# Tuning a minibinder against Mycoplasma ribosome-binding factor A

Target sequence: MKAKQEKLSKEIYIVMKRIWLTELDEKLYTFIGINHVKLAPNLSTIVIYVDLELLKDKHSSKEILDKLRKLTPFLKHRLIEKLSLPTYFKLVFEEDHFIKQARKVETLINQEFN

Starting binder sequence: SQRERVIQRYGPWILFLIDRLGPDANLADILEIVRAGMEDDDFEAGDFSEEDLEEIAEEIAELVEEELQ

Folding the sequences together gives this model.
């Protein structure tokens, strides 16, 4: 079960990265990283985790996530077409905070190395 | 019918999941996906009894079994 969920998540990730590079017209989106994809425990929601760090100087996370929410119907339609998905599922975007935590730990380790 | 609409709404997603993730899904898992979906889609609570939902889940399970033969 879990290994196949990860395979599906990787397929969705690859397609999302391709859409991001080839099908979005606004330059803002080129600064949003797509870090990973998970199928939520309820098995009906696909969660896209994004890295917003390159945009934080000029935009709040809420502002960016609201913009992605408005784009969701387009992205969902493209995913359905590219992966031949049924129409019932939810697509949501969340900010990926794990990378910030990992970098904090790495920084602390590097500071003690000297 | 409304029963058929519920099956057509959630059945294909359940079939896709079982086909891609393996046949470990049981009737209780199917029932939970249907119940959660109906709550998300704002079906009226009085439209279906718990027995109706169990029957719908059984019908979806049978359709999935036929399609994955």
């Amino acid at each position: 079960m879990k290994a196949k969920q990860e395979k599906l998540s990787k397929e969705i990730y690859i397609v999302m990265k391709r859409i991001w590079l080839t099908e979005l017209d606004e330059k803002l989106y080129t600064f949003i990283g797509i870090n990973h994809v998970k199928l939520a425990p309820n098995l009906s929601t696909i969660v896209i985790y994004v890295d917003l760090e390159l945009l934080k100087d000029k935009h709040s996370s809420k502002e960016i996530l609201d913009k992605l929410r408005k784009l969701t119907p387009f992205l969902k339609h493209r995913l359905i077409e590219k992966l031949s998905l049924p129409t019932y599922f939810k697509l949501v975007f969340e900010e990926d905070h794990f990378i910030k935590q990992a970098r904090k730990v790495e920084t602390l380790i590097n500071q003690e190395f000297n | 019918s409304q029963r058929e609409r519920v099956i057509q709404r959630y059945g294909p997603w359940i079939l896709f999941l079982i086909d891609r993730l393996g046949p470990d899904a049981n009737l209780a898992d199917i029932l939970e996906i249907v119940r959660a979906g109906m709550e998300d889609d704002d079906f009226e609570a009085g439209d279906f009894s718990e027995e109706d939902l169990e029957e719908i889940a059984e019908e979806i399970a049978e359709l999935v079994e036929e399609e994955l033969q």

The target is ribosome-binding factor A from Mycoplasma, or possibly one domain of it, and the binder is a 69-residue minibinder. The site combines helical target residues, including K4, Q5, L8 and E11, with loops around L43 and from S84 to F89.

The binder meets this surface mainly through helix 1. Its W13 hydrogen-bonds to the backbone of target L43 and rests against target P86, Y88 and F89. Binder R9 and Y10 lie on target Y88, binder F16 covers target L8, L85 and P86, and binder L17 touches target L43. Further along, binder R20 forms a salt bridge with target E11, and binder L21 meets target K4 and Q5.

All structures and changes in binding here are computed, not measured. Each variant is built on and compared with the best design so far, called the template. Mutations always refer to the binder.

## 1. L17D+R20N

In helix 1, L17 touches target L43 and R20 pairs with target E11. L17D+R20N is predicted to make the binder bind worse, so the template stays. The variant has no reliable pose from which to read contacts. Aspartate probably fits poorly beside a leucine, and neutral asparagine cannot form the salt bridge, but their effects cannot be separated.

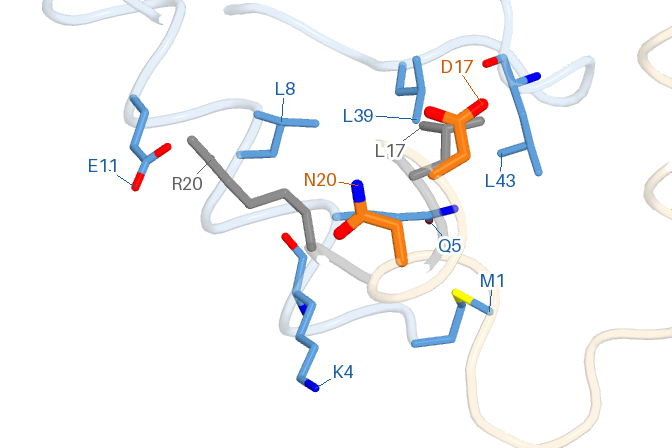
L17D+R20N overlaid on the template's pose, with old side chains gray, new ones orange and target residues, including E11 and L43, blue. The close-ups each come from a single predicted structure, whose polar contacts are dashed; the discussion ignores those that don't recur across predictions.

## 2. G22D

G22, in the loop after helix 1, grazes target K4. If G22D goes ahead, the template is expected to remain the better binder. The variant's placement is uncertain. An acid near a lysine might seem attractive, but this turn may need the backbone freedom of glycine.

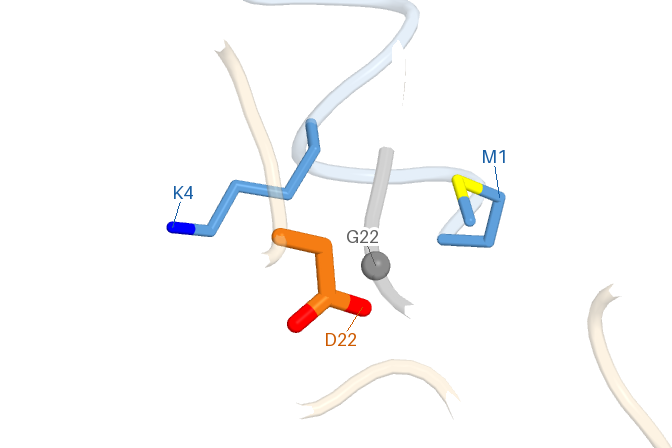
G22D beside target M1 and K4.

## 3. P12V

P12 sits in helix 1, just brushing target P86. Of the template and the P12V variant, the better predicted binder is the template. No dependable pose emerges. Proline may shape the helix just ahead of binder W13 in a way that branched valine cannot.

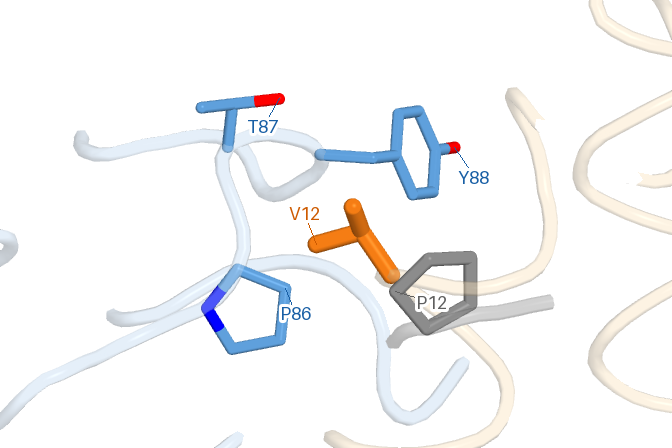
P12V overlaid on the template's pose, near target P86, T87 and Y88.

## 4. D19R

D19, in helix 1, has no lasting contact with the target. Reversing its charge with D19R improves predicted binding, and this variant becomes the template. The arginine finds no steady partner either, so contacts do not explain the gain. It may ease repulsion within this very acidic binder.

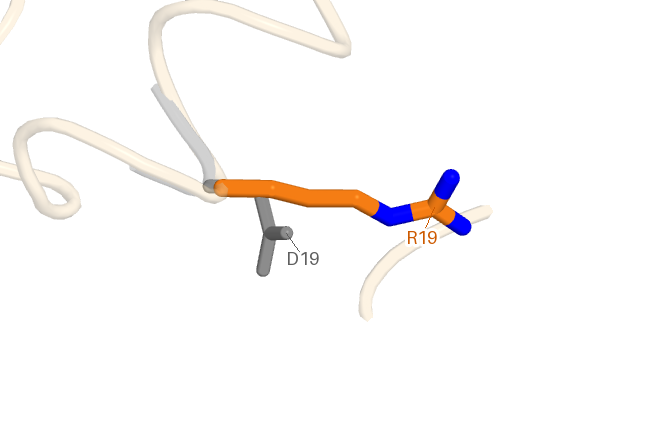
D19R, with no target residue close enough to be drawn.

## 5. E32K

E32, in helix 2, lightly touches target N42. With E32K in place, predicted binding falls far below that of the template, which is kept. The lysine variant cannot be placed with confidence, and so faint an original contact does not account for so large a loss.

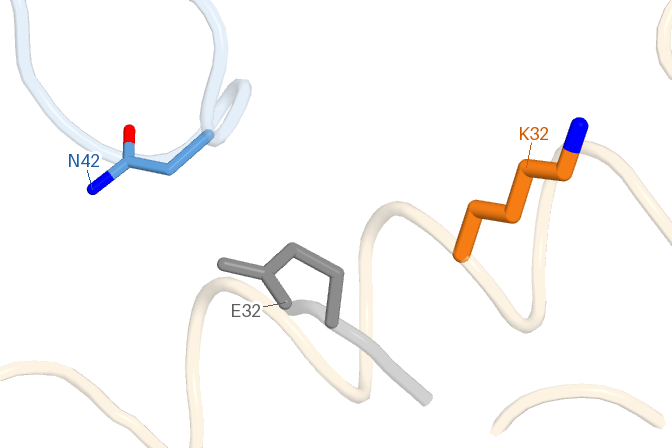
E32K overlaid on the template's pose, beside target N42.

## 6. W13P+L21K

In helix 1, W13 bonds to the backbone of target L43 and lies against target P86, Y88 and F89, while L21 meets target M1, K4 and Q5. Between the template and W13P+L21K, the prediction favors the template by far. The variant's pose is unresolved. Proline removes the indole ring and may distort the helix, while lysine brings a like charge toward target K4. Either could contribute.

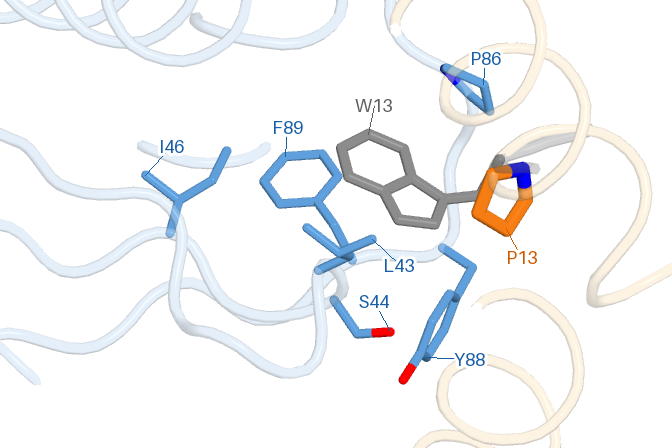
W13P overlaid on the template's pose, among target L43, P86, Y88 and F89.

## 7. P12L

In the current template, P12 of helix 1 rests against target P86. P12L makes modelled binding far worse and is dropped. There is no trustworthy pose to inspect. Leucine normally suits a helix, so the trouble may be its bulk or the loss of proline's backbone geometry.

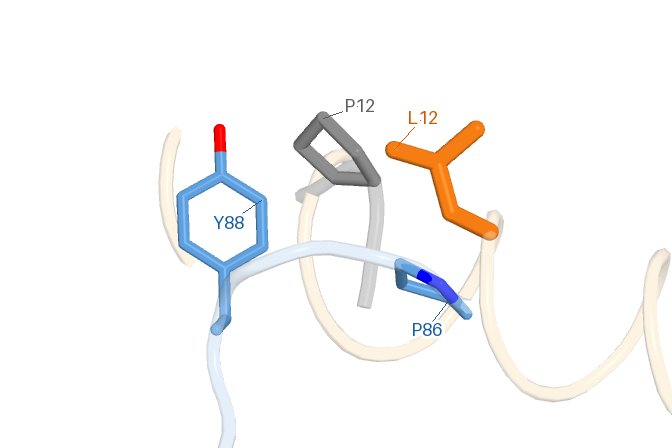
P12L beside target P86 and Y88.

## 8. L21I+I33V

L21 in helix 1 contacts target M1, K4 and Q5, and I33 in helix 2 contacts target L43. If L21I+I33V is made, the template is predicted to stay the better binder. The new contacts are uncertain. Both mutations preserve hydrophobic character, which suggests that exact shape matters at one or both positions.

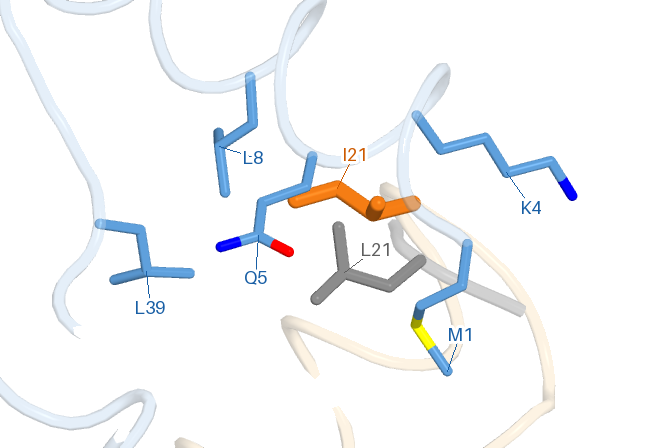
L21I overlaid on the template's pose, near target M1, K4, Q5 and L8.

## 9. P12M

P12M replaces the compact helix 1 ring that meets target P86 with a long, flexible side chain. Of the two designs, the template is by far the better predicted binder. The variant settles into no clear pose. With valine, leucine and methionine all falling short, hydrophobicity alone seems unable to replace proline's size or backbone constraint.

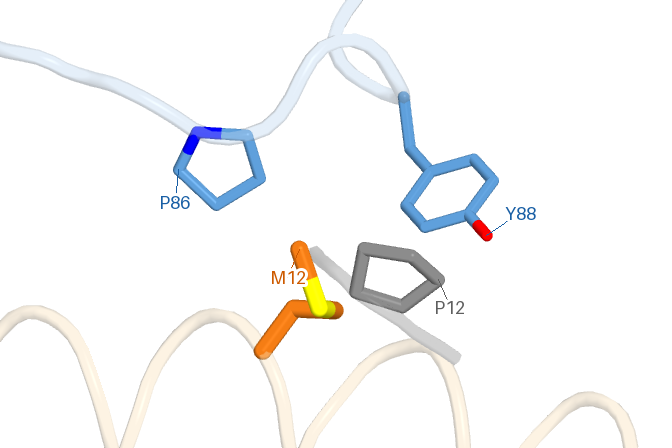
P12M beside target P86 and Y88.

## 10. L17P+R20K

L17 lies against target L43, and R20 bridges to target E11. L17P+R20K makes computed binding far worse, leaving the template unchanged. No reliable complex is obtained. A new proline could disrupt helix 1, and lysine keeps arginine's charge without its hydrogen-bonding geometry, but neither mutation is tested alone.

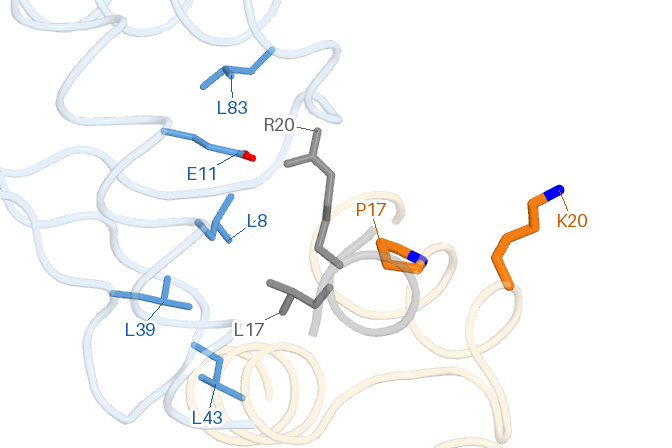
L17P+R20K overlaid on the template's pose, near target E11, L39, L43 and L83.

## 11. R9M

R9, in helix 1, lies on target Y88 but also near the like charge of target K76. If R9M goes ahead, the template is expected to remain the stronger binder. The variant's position is unclear. Arginine's contact with the aromatic ring, perhaps a cation–π interaction, may be worth more than relief from repulsion.

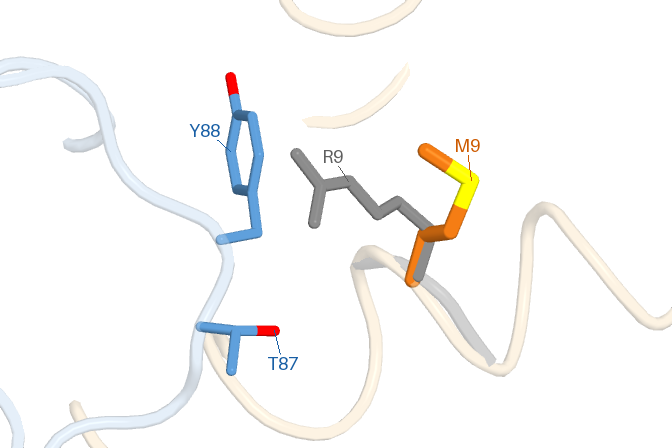
R9M overlaid on the template's pose, beside target T87 and Y88.

## 12. E32N+A36D

In helix 2, E32 grazes target N42, and A36 grazes target N42 and Y88. Of the template and E32N+A36D, the far better predicted binder is the variant, which becomes the template. N32 has no steady target partner, and D36 keeps only the same light touches, so contacts leave the gain unexplained. Moving a negative charge one turn along the helix may suit the lysine-rich target, though neither mutation can take the credit alone.

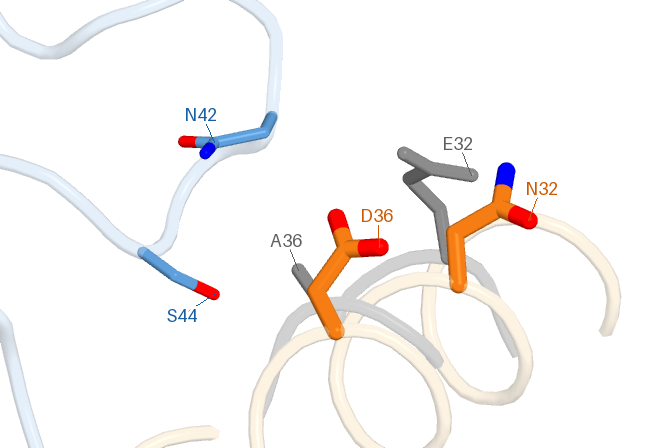
E32N+A36D beside target N42 and S44.

## 13. R9M+L17M

In helix 1, R9 now hydrogen-bonds to target T87 while staying on Y88 and near K76, and binder L17 still meets target L43. R9M+L17M makes predicted binding far worse and is set aside. The pose is uncertain, but methionine cannot reproduce arginine's hydrogen bond and may fill leucine's space poorly. Because the template has changed since R9M was tried alone, the larger loss cannot simply be assigned to L17M.

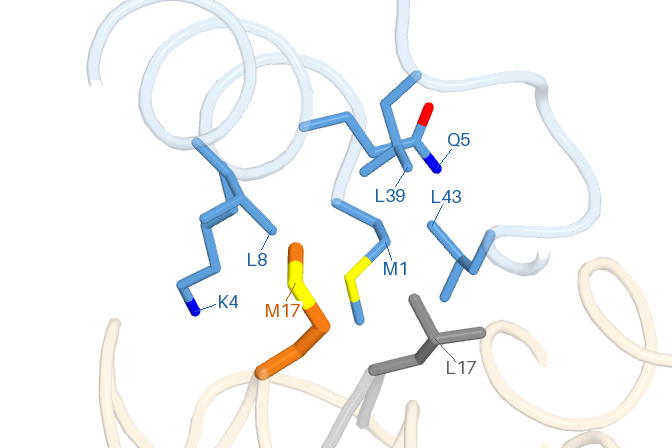
L17M near target Q5, L8, L39 and L43.

## 14. N32K

N32, in helix 2, makes no persistent target contact. If N32K is made, the template is roughly matched in predicted binding, so asparagine stays. The lysine reaches target N42 without evident benefit. Lysine here is costly in variant 5, which suggests that its effect depends on context, possibly the acidic binder D36 one turn away.

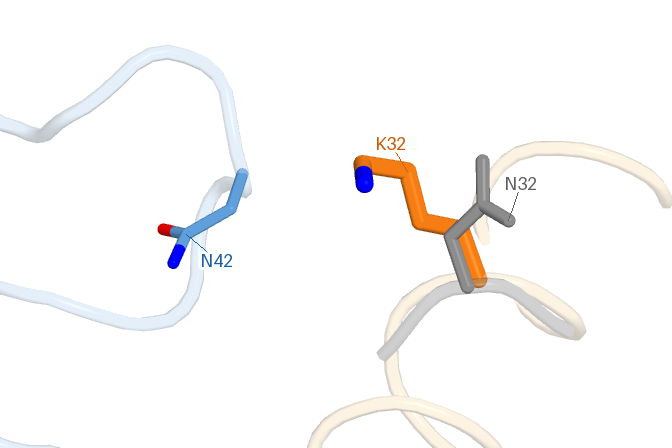
N32K beside target N42.

## 15. P12L+F16L

In helix 1, P12 meets target P86, and F16 spans target L8, L85 and P86. Between the template and P12L+F16L, the template is expected to bind far better. The variant yields no convincing pose. Losing the aromatic ring may loosen packing, but P12L alone causes a large loss on an earlier template, so the cost of F16L is unknown.

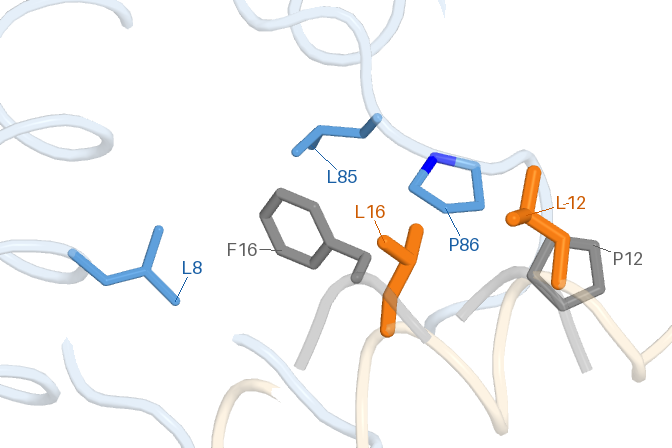
P12L+F16L overlaid on the template's pose, against target L8, L85 and P86.

## 16. Y10M+R20H

Y10 rests on target Y88, and R20, further along helix 1, pairs with target E11. Y10M+R20H sharply weakens modelled binding, and the template stands. The new contacts cannot be established. Methionine gives up the aromatic contact, and the shorter, mostly neutral histidine is a poor salt-bridge partner, so either may be responsible.

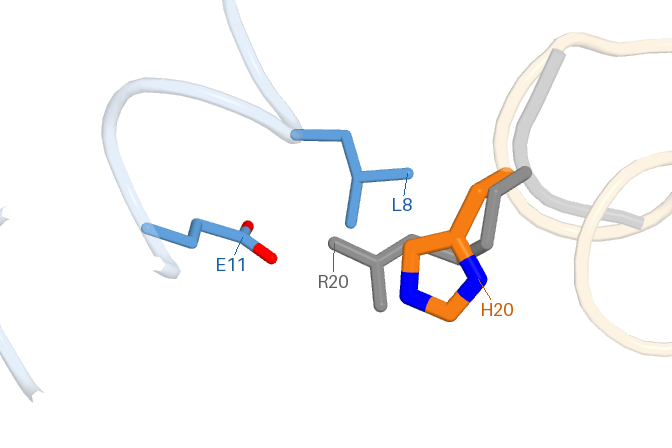
R20H beside target L8 and E11.

## 17. P23V

P23, in the loop after helix 1, has no stable contact with the target. If P23V goes ahead, the template is predicted to be far outperformed, so the variant takes its place. V23 settles against target L43, and the surrounding interface shifts. Binder W13 gains target S44 and I46, binder L17 gains target L39, and binder L21 loses target M1 and K4. Valine probably adds a hydrophobic contact while letting the loop and helix seat differently.

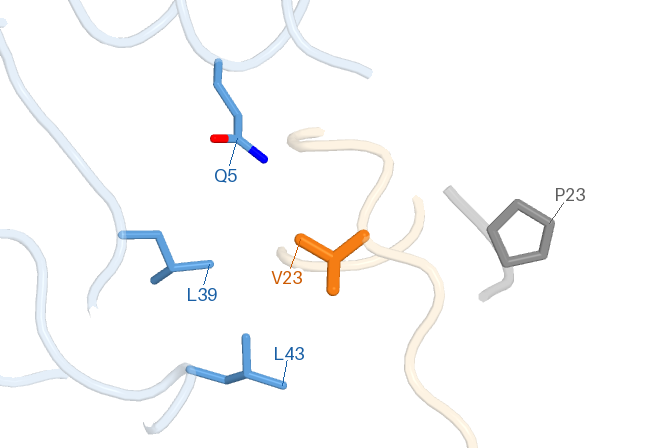
P23V near target Q5, L39 and L43, with the earlier binder overlaid on the variant's pose.

## 18. D24R

D24, in the same loop, only skims target M1. Of the template and D24R, neither is the clearly better predicted binder, and the template is retained. The arginine lies more fully against target M1, but contact with a probably mobile chain end may add little.

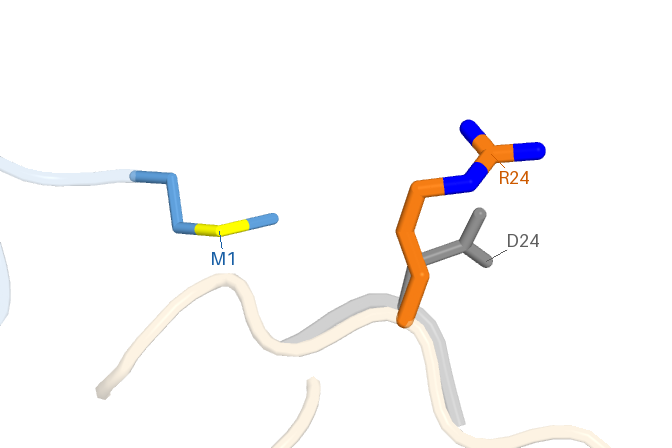
D24R beside target M1.

## The final design

The best design is variant 17, which carries D19R+P23V+E32N+A36D. It is predicted to bind far better than the start, and its interface is modelled with confidence.

Final binder sequence: SQRERVIQRYGPWILFLIRRLGVDANLADILNIVRDGMEDDDFEAGDFSEEDLEEIAEEIAELVEEELQ

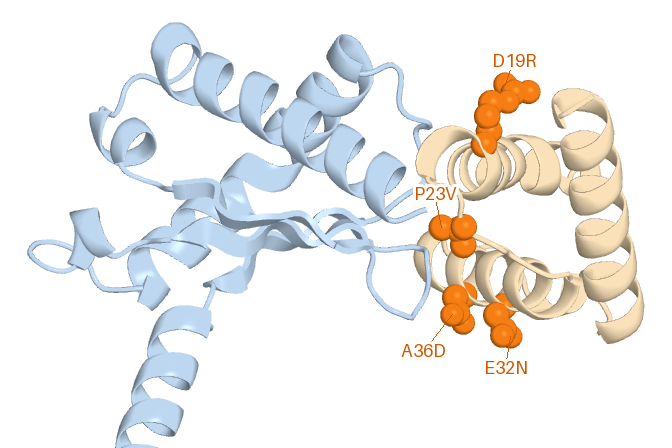
The whole final complex, with the target pale blue, the binder pale orange and side chains that differ from the start as orange spheres.

## What this target wants from a binder

The predictions favor an aromatic and aliphatic core on helix 1. Binder W13 bonds to the backbone of target L43 and fits among target S44, I46, P86, Y88 and F89. Around it, binder Y10 meets target Y88, binder P12 meets target P86, and binder F16 covers target L8, L85 and P86. Binder L17 reaches target L39, and binder L21 reaches target Q5 and L8. Most of these positions are mutated only in pairs, so their individual needs are inferred.

Arginines flank this core. Binder R9 bonds to target T87 and lies on target Y88, while binder R20 engages target E11 and the backbone of target L83. Arginine is also favored at binder position 19, although its final hydrogen bond to target K4 involves the backbone.

Beyond helix 1, the predictions favor valine at binder position 23, where it joins binder D29 and I33 against target L43. They also favor binder N32 and D36 together on helix 2, whose D40 forms a salt bridge with target K90.

They disfavor replacing binder P12 with valine, leucine or methionine, G22 with aspartate, or R9 with methionine, as well as lysine at position 32 while position 36 is alanine. Every paired mutation that alters the helix 1 core also lowers predicted binding, whether it introduces a proline, a charge or just a different hydrophobic shape.